The target is the DUF6900 domain-containing protein from Alphaproteobacteria.

Target sequence: MQLTPGDDAMPDKTTPAKGPSEALLLEIATRHFHSIETLETQNSDRLDFHDVAVWAIRAALEAAYAAGHAAATKR

Starting antibody Fv, with heavy (H:) and light (L:) chains each numbered sequentially: VH: QVQLQQWGAGLLKPSETLSLTCAVYGGSLSGSWWSWIRQPPGKGLEWIGEINSGRRTNYNPSLKSRVTMSVDTSKNQFSLKVSSVTAADTAVYFCARIPDLIGALDVWGKGTTVTVSS VL: QSVLTQPPSASGTPGQRVSISCSGSSSNIGKTLVWWYQQLPGTAPKLLIFDNDERPSGVPDRFSGSKSGTSASLAISGLRSEDEADYYCAARDPRLRADVFGTGTKVTVL

In silico complex, binder last:
Amino acid sequence: MQLTPGDDAMPDKTTPAKGPSEALLLEIATRHFHSIETLETQNSDRLDFHDVAVWAIRAALEAAYAAGHAAATKR
Amino acid sequence: QVQLQQWGAGLLKPSETLSLTCAVYGGSLSGSWWSWIRQPPGKGLEWIGEINSGRRTNYNPSLKSRVTMSVDTSKNQFSLKVSSVTAADTAVYFCARIPDLIGALDVWGKGTTVTVSS
Amino acid sequence: QSVLTQPPSASGTPGQRVSISCSGSSSNIGKTLVWWYQQLPGTAPKLLIFDNDERPSGVPDRFSGSKSGTSASLAISGLRSEDEADYYCAARDPRLRADVFGTGTKVTVL
């Protein structure tokens, strides 16, 4: 009998690539950066380049690390 | 386990400033955002805003012109002020935690009833 | 100003399954994660579901969440009298830089 992990790559509804979800990253970014409303390119330097403070960057990275670590160790 | 204790004046006249404080026990202000939510009598929940230990804030756009939040790291407390209150600001006000780990309002205060006389 | 739409009420008898819908938009539920809160009469809300379908420690597995497109759903299986409460969905709206709540659903256990 074959053990089939639920996340093995099946042809139709496959396991998504490992990494933080887009929704999680956007949530964190909008809490920490006033000028950012999307993490997708808008194909414009004016819309895609933002001045952000280094302490905001650190805080956002720490939030993403904490959320990712909690998801990986949950259970 | 983190617990929240909140207090403030419960009866206000129109045009006064609502002022509430929430103390955090059993945890640090860092690593989380700290939020205020209100609920008018018989109505639903309305998110007011959030602040972190670095004093960064995000406010509900419909309230932003009248809302100020602050932290006092030495007392492990955060506070809400709403200026120019009217009867529409009558509600139960809750403080709550948004931990970076889950991004949800996972610990709530018991609420403070604020009544603005007409 | 933005709000998520829920039915005002839902009901069932003990043991039944009750589902609560939460309708949002492409600017909030379509882009972000959904949370659910339970508010027992006279008490503060309590986190019930986070990240669309995750349960915090202590929440029974008869509570489940799901999300599809711009809508989400909370299901309560094996309905019990203690489940009589108000239920709110919530999500972040990146354009508003704010969390938005649903209109709330009162669940009654017949």
């Amino acid at each position: 009998m074959q053990l089939t992990p639920g996340d093995d790559a099946m042809p139709d509804k496959t396991t998504p690539a490992k990494g933080p979800s887009e929704a999680l990253l956007l949530e964190i970014a909008t809490r920490h950066f006033h000028s950012i409303e999307t993490l997708e390119t808008q194909n414009s330097d004016r819309l895609d380049f933002h001045d952000v403070a280094v302490w905001a960057i650190r805080a956002a990275l720490e939030a993403a690390y904490a959320a990712g670590h909690a998801a990986a160790t949950k259970r | 386990q983190v617990q929240l204790q909140q207090w403030g004046a419960g009866l206000l006249k129109p045009s006064e400033t609502l002022s509430l404080t929430c103390a955090v026990y059993g945890g640090s202000l860092s690593g989380s955002w700290w939020s205020w939510i209100r609920q008018p009598p018989g109505k639903g929940l309305e998110w007011i805003g959030e602040i972190n230990s670095g004093r960064r804030t995000n406010y509900n756009p419909s309230l932003k012109s009248r809302v100020t939040m602050s932290v006092d790291t030495s007392k492990n407390q955060f506070s809400l002020k709403v200026s120019s209150v009217t009867a529409a600001d009558t509600a139960v006000y809750f403080c709550a935690r948004i931990p970076d780990l889950i991004g949800a309002l996972d610990v709530w205060g018991k609420g403070t009833t604020v009544t603005v006389s007409s | 100003q933005s709000v998520l739409t829920q039915p005002p009420s839902a009901s069932g008898t003990p043991g039944q399954r009750v589902s609560i819908s939460c309708s949002g938009s492409s600017s909030n539920i379509g882009k972000t994660l959904v949370w659910w809160y339970q508010q027992l009469p006279g008490t503060a809300p309590k986190l019930l579901i986070f990240d669309n379908d995750e349960r915090p420690s202590g929440v029974p597995d008869r509570f489940s969440g799901s999300k599809s497109g711009t809508s989400a759903s909370l299901a309560i299986s094996g309905l019990r009298s203690e489940d009589e409460a108000d239920y709110y969905c919530a999500a972040r709206d990146p354009r508003l830089r704010a969390d938005v709540f649903g209109t709330g659903t009162k669940v009654t256990v017949l």

All structures and changes in binding described here were computed, and none was checked by experiment.

## Design 1: L:T32E

Per the model, L:T32E probably impaired recognition of the target. L:Thr32, in CDR-L1, had only grazed target Ala23, yet with glutamate there the complex could not be placed reliably. Repulsion from nearby target Glu27 was a plausible cause, but there were no dependable contacts to confirm it. The starting antibody remained the current lead.

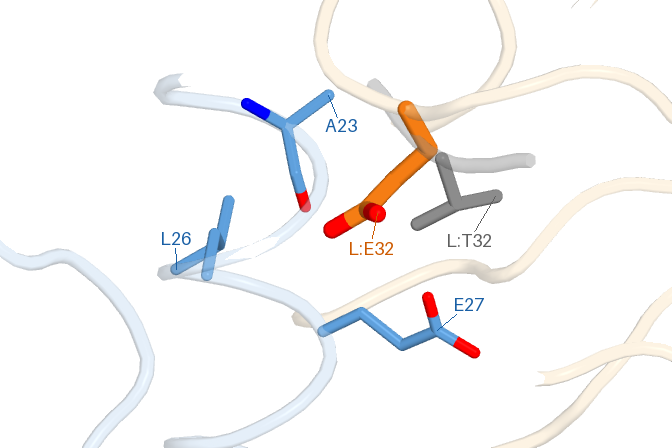
L:T32E near target Ala23, Leu26 and Glu27, with the old side chain gray, the new one orange and target residues blue. Here and below, any dashes link polar atoms that lie close in one sampled model; the text counts only contacts that most of the models share.

## Design 2: H:W33D

H:W33D was expected to weaken binding. The indole of H:Trp33, in CDR-H1, had lain against target Arg31 and His32, and the aspartate variant gave no trustworthy binding geometry. An acid might seem a natural partner for those residues, but it apparently could not replace a broad aromatic face. Tryptophan stayed.

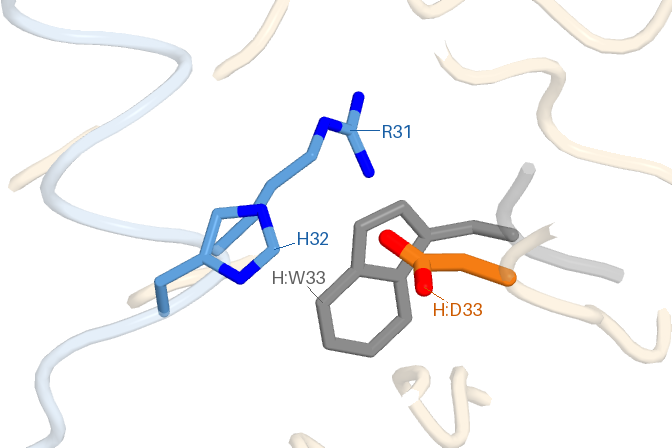
H:W33D beside target Arg31 and His32.

## Design 3: H:L101F/L:R92F

The prediction flagged H:L101F/L:R92F for a possible large gain in affinity. In CDR-L3, L:Arg92 had hydrogen-bonded to target Thr30 but pressed its positive charge close to target Arg31. Phenylalanine removed that charge and packed against target Glu27, Thr30 and Arg31. In CDR-H3, H:Phe101 covered target Ala66 and Ala67, where leucine had covered Ala66 and Ala70.

Elsewhere, H:Arg56 settled against target His34, and the backbone of H:Gly103 lost its hydrogen bond to target Arg31. Relief of repulsion and better nonpolar packing may both have helped, though their shares could not be separated. The double mutant became the current lead.

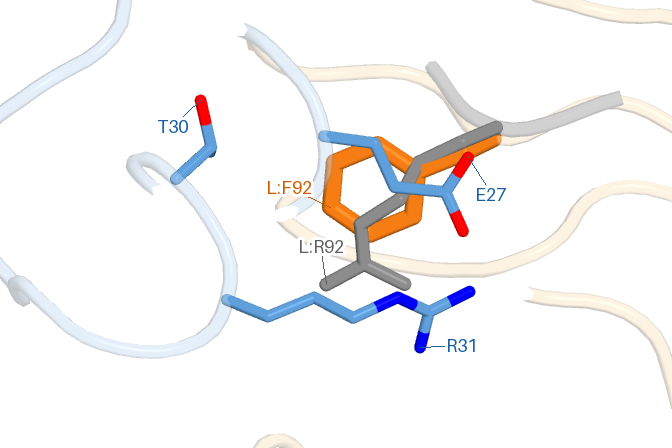
L:R92F with target Glu27, Thr30 and Arg31.

## Design 4: H:N58M

According to the model, H:N58M probably impaired recognition. H:Asn58, in CDR-H2, had hydrogen-bonded to the backbone of target Arg31. Methionine could only lean on that residue, and H:Glu50 and H:Ile98 both lost their packing against it. A nonpolar contact seemed a poor exchange for the hydrogen bond, and the mutation was dropped.

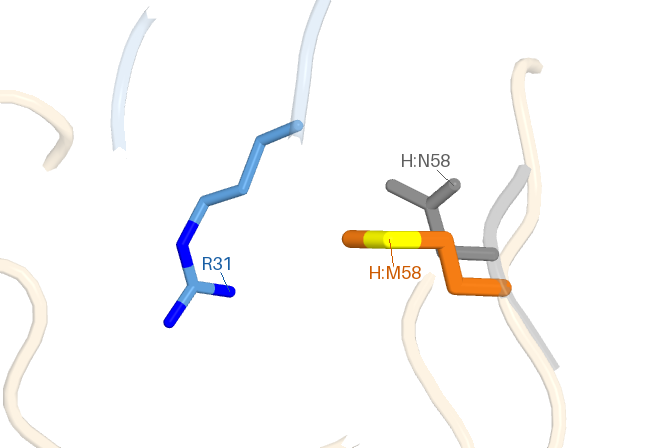
H:N58M next to target Arg31.

## Design 5: H:N58D

H:N58D was expected to weaken binding greatly. Aspartate scarcely reached target Arg31, the backbone hydrogen bond was gone, and H:Arg56 came away from target His34. Aspartate has nearly the shape of asparagine but lacks its amide NH2, which suggested that this site needed a hydrogen-bond donor and tolerated negative charge poorly. The current lead stood.

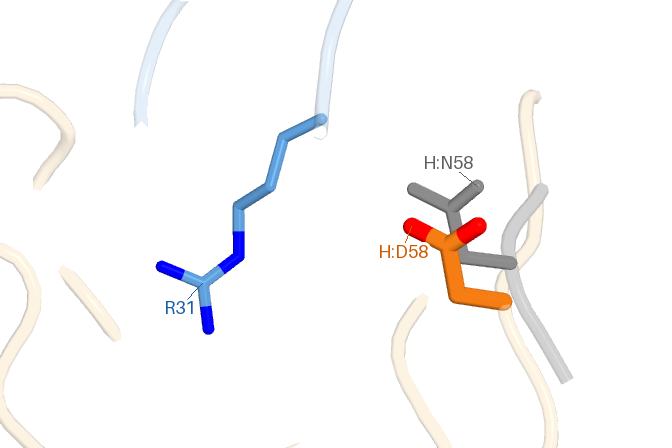
H:N58D beside target Arg31.

## Design 6: H:W33I

H:W33I was flagged for a possible large loss of predicted affinity. In place of the tryptophan's packing against target Arg31 and His32, the model found no convincing arrangement of the complex. Hydrophobicity alone therefore seemed insufficient, perhaps because a branched aliphatic side chain offers no flat ring for arginine or histidine to rest on. The mutation was discarded.

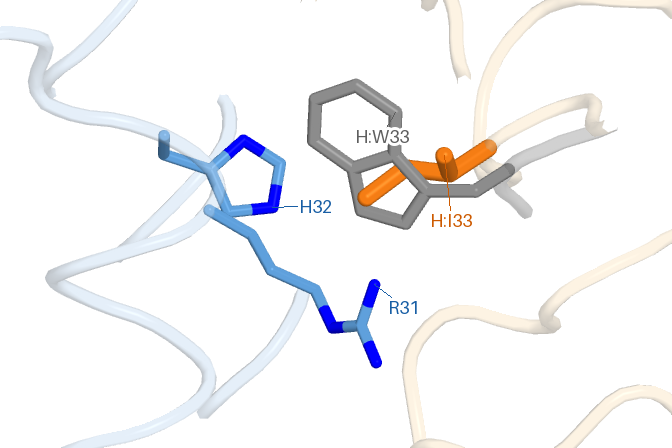
H:W33I with target Arg31 and His32.

## Design 7: H:R56Q

Per the model, H:R56Q probably enhanced recognition of the target. In the current lead, H:Arg56 of CDR-H2 had rested against target His34. Glutamine instead hydrogen-bonded to the backbone of target His32, as the arginine had in the starting complex, while H:Phe101 lost contact with target Ala67. A shorter, neutral amide may have made that bond more readily near the positive charge of target Arg31. The mutation was carried forward.

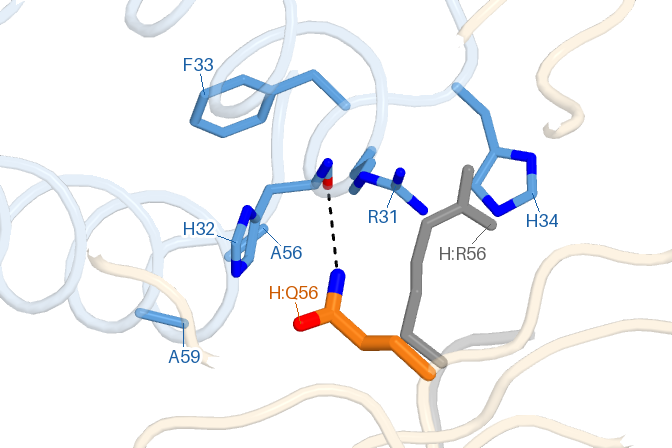
H:R56Q among target Arg31, His32, Phe33, His34, Ala56 and Ala59.

## Design 8: H:W33S/H:I102L

H:W33S/H:I102L was expected to weaken binding severely. Serine made no lasting contact where tryptophan had covered target Arg31 and His32. In CDR-H3, H:Leu102 packed against target Ile28, whereas isoleucine had only brushed target Leu24. The antibody shifted, with H:Asp100 moving from target Ala63 to Ala66 and H:Ile98 leaving target Arg31.

The earlier results at H:Trp33 made the missing indole the likelier cause, although the leucine was not tested alone. Neither mutation was kept.

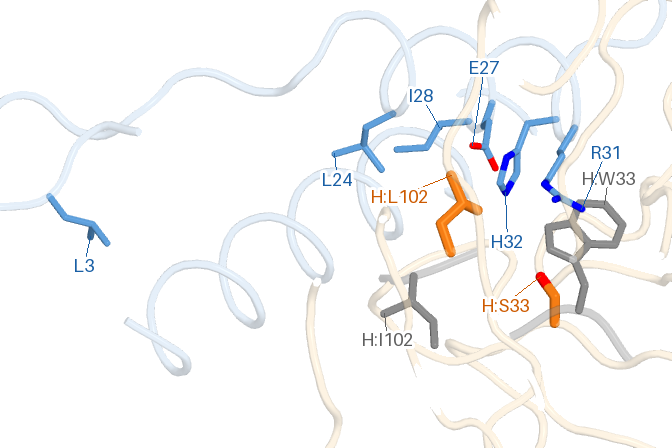
H:W33S/H:I102L with target Leu24, Glu27, Ile28, Arg31 and His32.

## Design 9: L:E54K

The model marked L:E54K as possibly neutral for affinity. L:Glu54, in CDR-L2, had been in marginal contact with target Lys74, and the new lysine found no regular partner. Such indifference to charge reversal suggested an exposed rim position, where a side chain could turn toward solvent. The current lead kept glutamate.

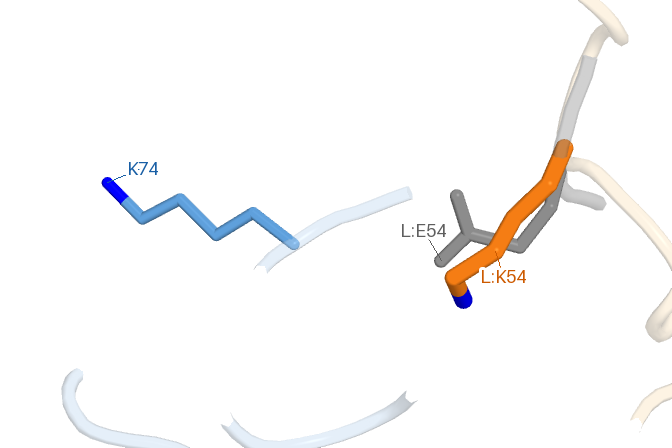
L:E54K near target Lys74.

## Design 10: L:F92K

In the model, L:F92K probably impaired recognition. Of the ring's contacts with target Glu27, Thr30 and Arg31, lysine kept only the first, and it returned a positive charge to the neighborhood of Arg31. That arginine lost both its salt bridge to L:Asp99 and its packing with H:Ile98.

New hydrogen bonds from H:Trp33 to target His32 and from the L:Leu33 backbone to target Glu27 did not compensate, nor did L:Thr32 packing against Glu27. This single mutation supported the value of an uncharged ring here, and phenylalanine stayed.

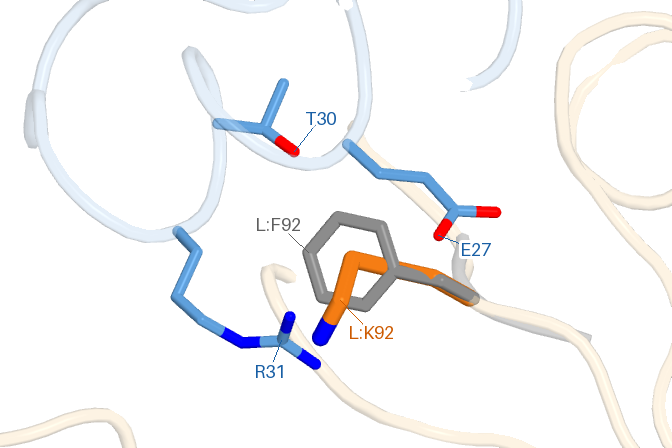
L:F92K beside target Glu27, Thr30 and Arg31.

## Design 11: L:R95S

L:R95S was expected to leave binding about as it was. L:Arg95, in CDR-L3, had only skimmed target Glu37, and serine did the same. The opposite charges had not formed a salt bridge, so there was presumably little to lose. The current lead was unchanged.

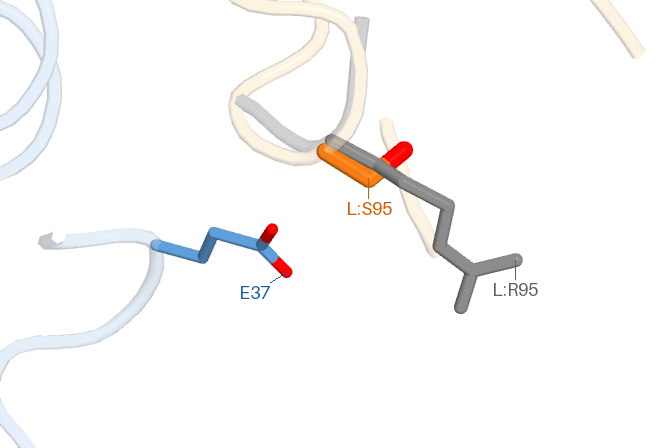
L:R95S near target Glu37.

## Design 12: H:E50D

H:E50D registered as possibly making no difference to computed affinity. H:Glu50, in CDR-H2, had both packed against target Arg31 and formed a salt bridge with it, and the shorter aspartate kept only the bridge. H:Ile98 lost contact with Arg31 and L:Pro94 with target Thr30, while L:Asp99 came near the like charge of target Glu27. Preserving the ion pair seemed to matter more than these adjustments. With nothing gained, glutamate was retained.

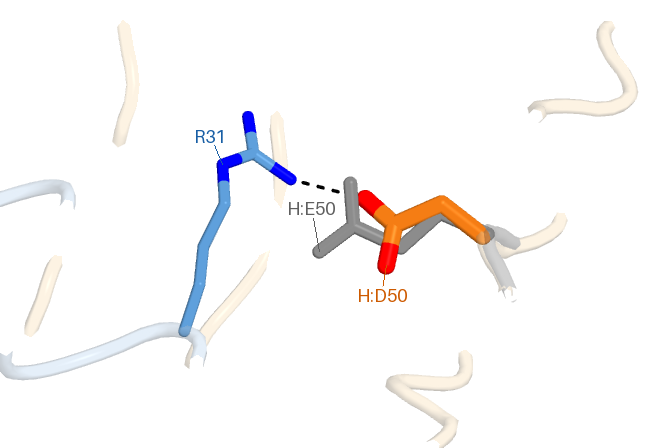
H:E50D next to target Arg31.

## Design 13: L:E54Q

Per the model, L:E54Q probably left recognition of the target intact. Glutamine gave up the glutamate's glancing contact with target Lys74 and made no persistent replacement. Acidic, basic and neutral side chains had now fared alike, suggesting that charge here counted for little. The mutation was not taken up.

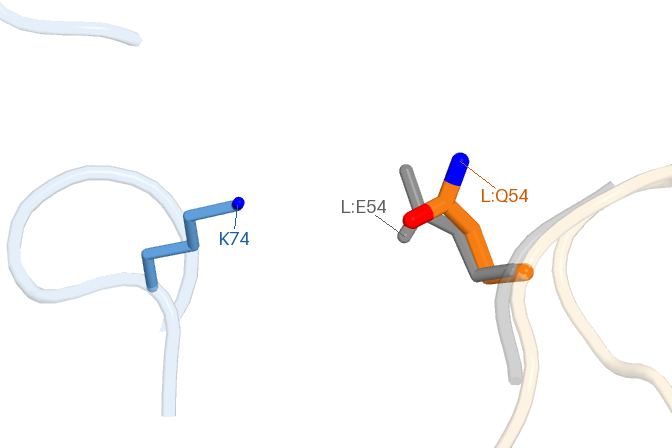
L:E54Q with target Lys74.

## Design 14: H:I98L

H:I98L was expected to improve binding. Both isomers packed against target Arg31 from CDR-H3, and the contact changes lay in the light chain. L:Thr32 now packed against target Glu27 and the L:Leu33 backbone hydrogen-bonded to it, while L:Trp35 let go of it.

Moving the side-chain branch outward may have eased the fit around Arg31. However, the same two contacts had appeared with L:F92K, so they did not explain the gain by themselves. This design became the current lead.

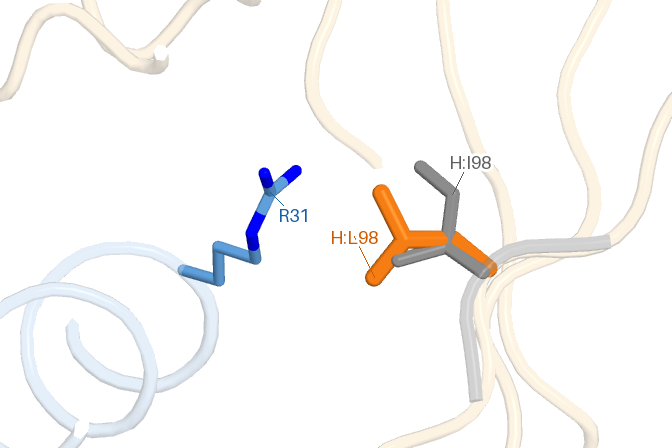
H:I98L beside target Arg31.

## Design 15: H:E50W

The prediction flagged H:E50W for a possible loss of affinity. Tryptophan still packed against target Arg31 but could not form the salt bridge. H:Asn58 also lost its backbone hydrogen bond, and H:Gln56 lost a contact with target Ala56. H:Asp100 gained packing and a hydrogen bond with target His32, and H:Phe101 regained target Ala67, but these apparently did not repay the disruption in CDR-H2. Glutamate stayed.

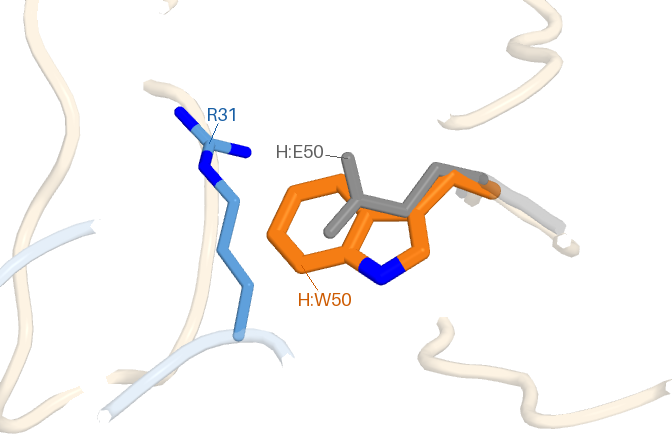
H:E50W with target Arg31.

## Design 16: H:N58E

By the model's account, H:N58E probably impaired recognition badly. Glutamate lost the hydrogen bond to the backbone of target Arg31 and merely grazed that residue and target His34. H:Glu50 also stopped packing against Arg31. H:Phe101 picked up target Ala67 and L:Arg97 bonded to the backbone of target Ile36, without rescuing the design.

Both acids had now cost more than methionine, perhaps because they added an unsatisfied charge near H:Glu50 as well as removing the donor. Asparagine was kept.

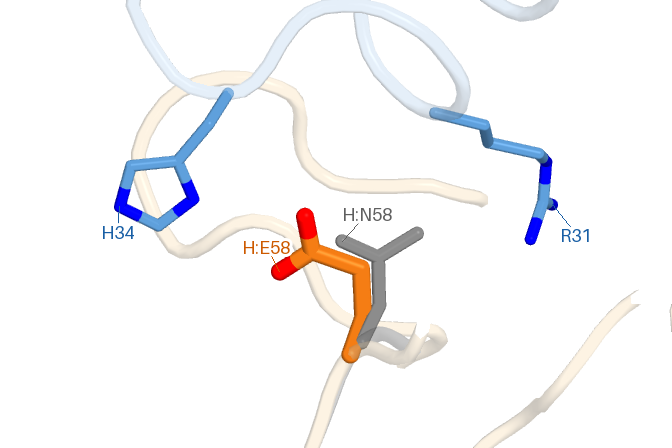
H:N58E near target Arg31 and His34.

## Design 17: H:D100T

H:D100T was expected to weaken binding. Threonine packed against target Ala63 from CDR-H3 just as aspartate had, and H:Phe101 added a contact with target Ala67. The contacts did not account for the loss, although a beta-branched residue might have altered the loop's preferred shape. The current lead stood.

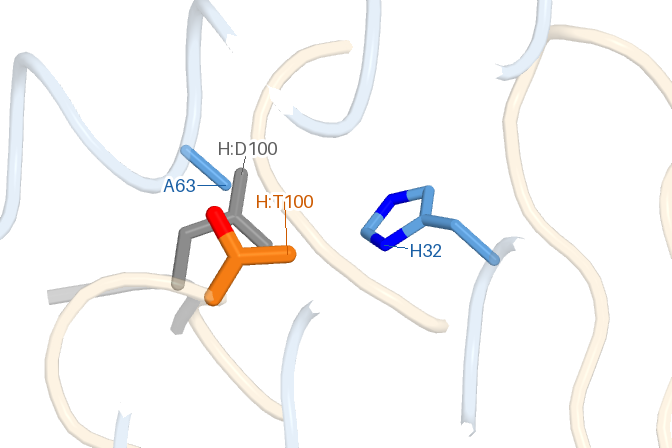
H:D100T with target His32 and Ala63.

## Design 18: H:E50K/H:G103A

H:E50K/H:G103A was flagged for a possible steep fall in predicted affinity. H:Lys50 still lay against target Arg31, but a pair of like charges replaced the salt bridge. In CDR-H3, H:Ala103 touched target Leu24 and Glu27 as lightly as glycine had. H:Asn58 lost its hydrogen bond to the Arg31 backbone, while L:Arg97 gained one to the backbone of target Ile36.

Charge reversal was the likelier cause, though a conformational cost from replacing glycine could not be excluded. Both mutations were dropped.

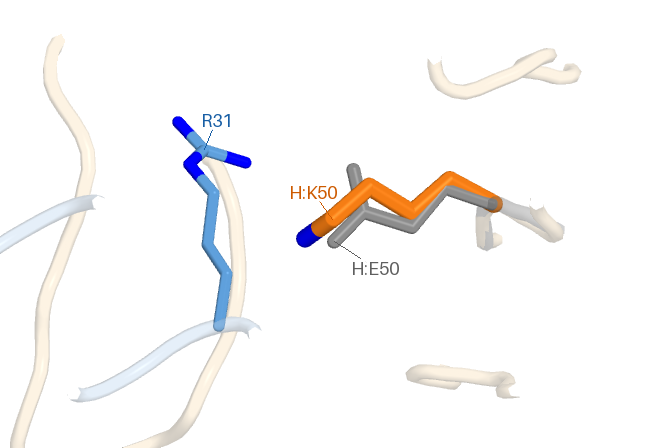
H:E50K beside target Arg31, with the previous binder superposed on the new pose.

## The final design and what the target wants

The best overall was design 14, which carried H:R56Q/H:I98L/H:L101F/L:R92F. It was predicted to bind far better than the starting antibody, with moderate confidence in the modelled interface.

Final sequence: VH: QVQLQQWGAGLLKPSETLSLTCAVYGGSLSGSWWSWIRQPPGKGLEWIGEINSGRQTNYNPSLKSRVTMSVDTSKNQFSLKVSSVTAADTAVYFCARLPDFIGALDVWGKGTTVTVSS VL: QSVLTQPPSASGTPGQRVSISCSGSSSNIGKTLVWWYQQLPGTAPKLLIFDNDERPSGVPDRFSGSKSGTSASLAISGLRSEDEADYYCAAFDPRLRADVFGTGTKVTVL

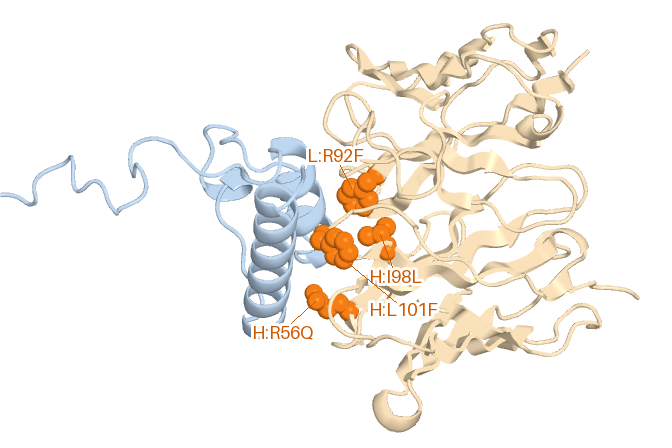
The final complex, with the target pale blue, the binder pale orange and side chains that differ from the start as orange spheres.

Above all, the predictions favored a binder that enclosed target Arg31. H:Glu50 and L:Asp99 supplied salt bridges, with aspartate serving about as well at H:50. H:Trp33 and L:Phe92 supplied aromatic faces, and leucine was preferred to isoleucine at H:98. Neutral amides, H:Asn58 and H:Gln56, suited the backbone of target Arg31 and His32.

Around that core, H:Phe101 covered target Ala66 and Ala70, and H:Asp100 did better than threonine against target Ala63. L:Leu33 packed against target Ala23 and Leu24, and L:Arg97 bonded to the backbone of target Thr30, Arg31, Phe33 and His34, though neither position was varied. L:Arg95 and L:Glu54 tolerated substitution, even though the final model showed the latter in a salt bridge with target Lys74.

The predictions argued against placing positive charge beside target Arg31, giving up the acid at H:50, shrinking H:Trp33, putting glutamate at L:32, or replacing H:Asn58, especially with an acid.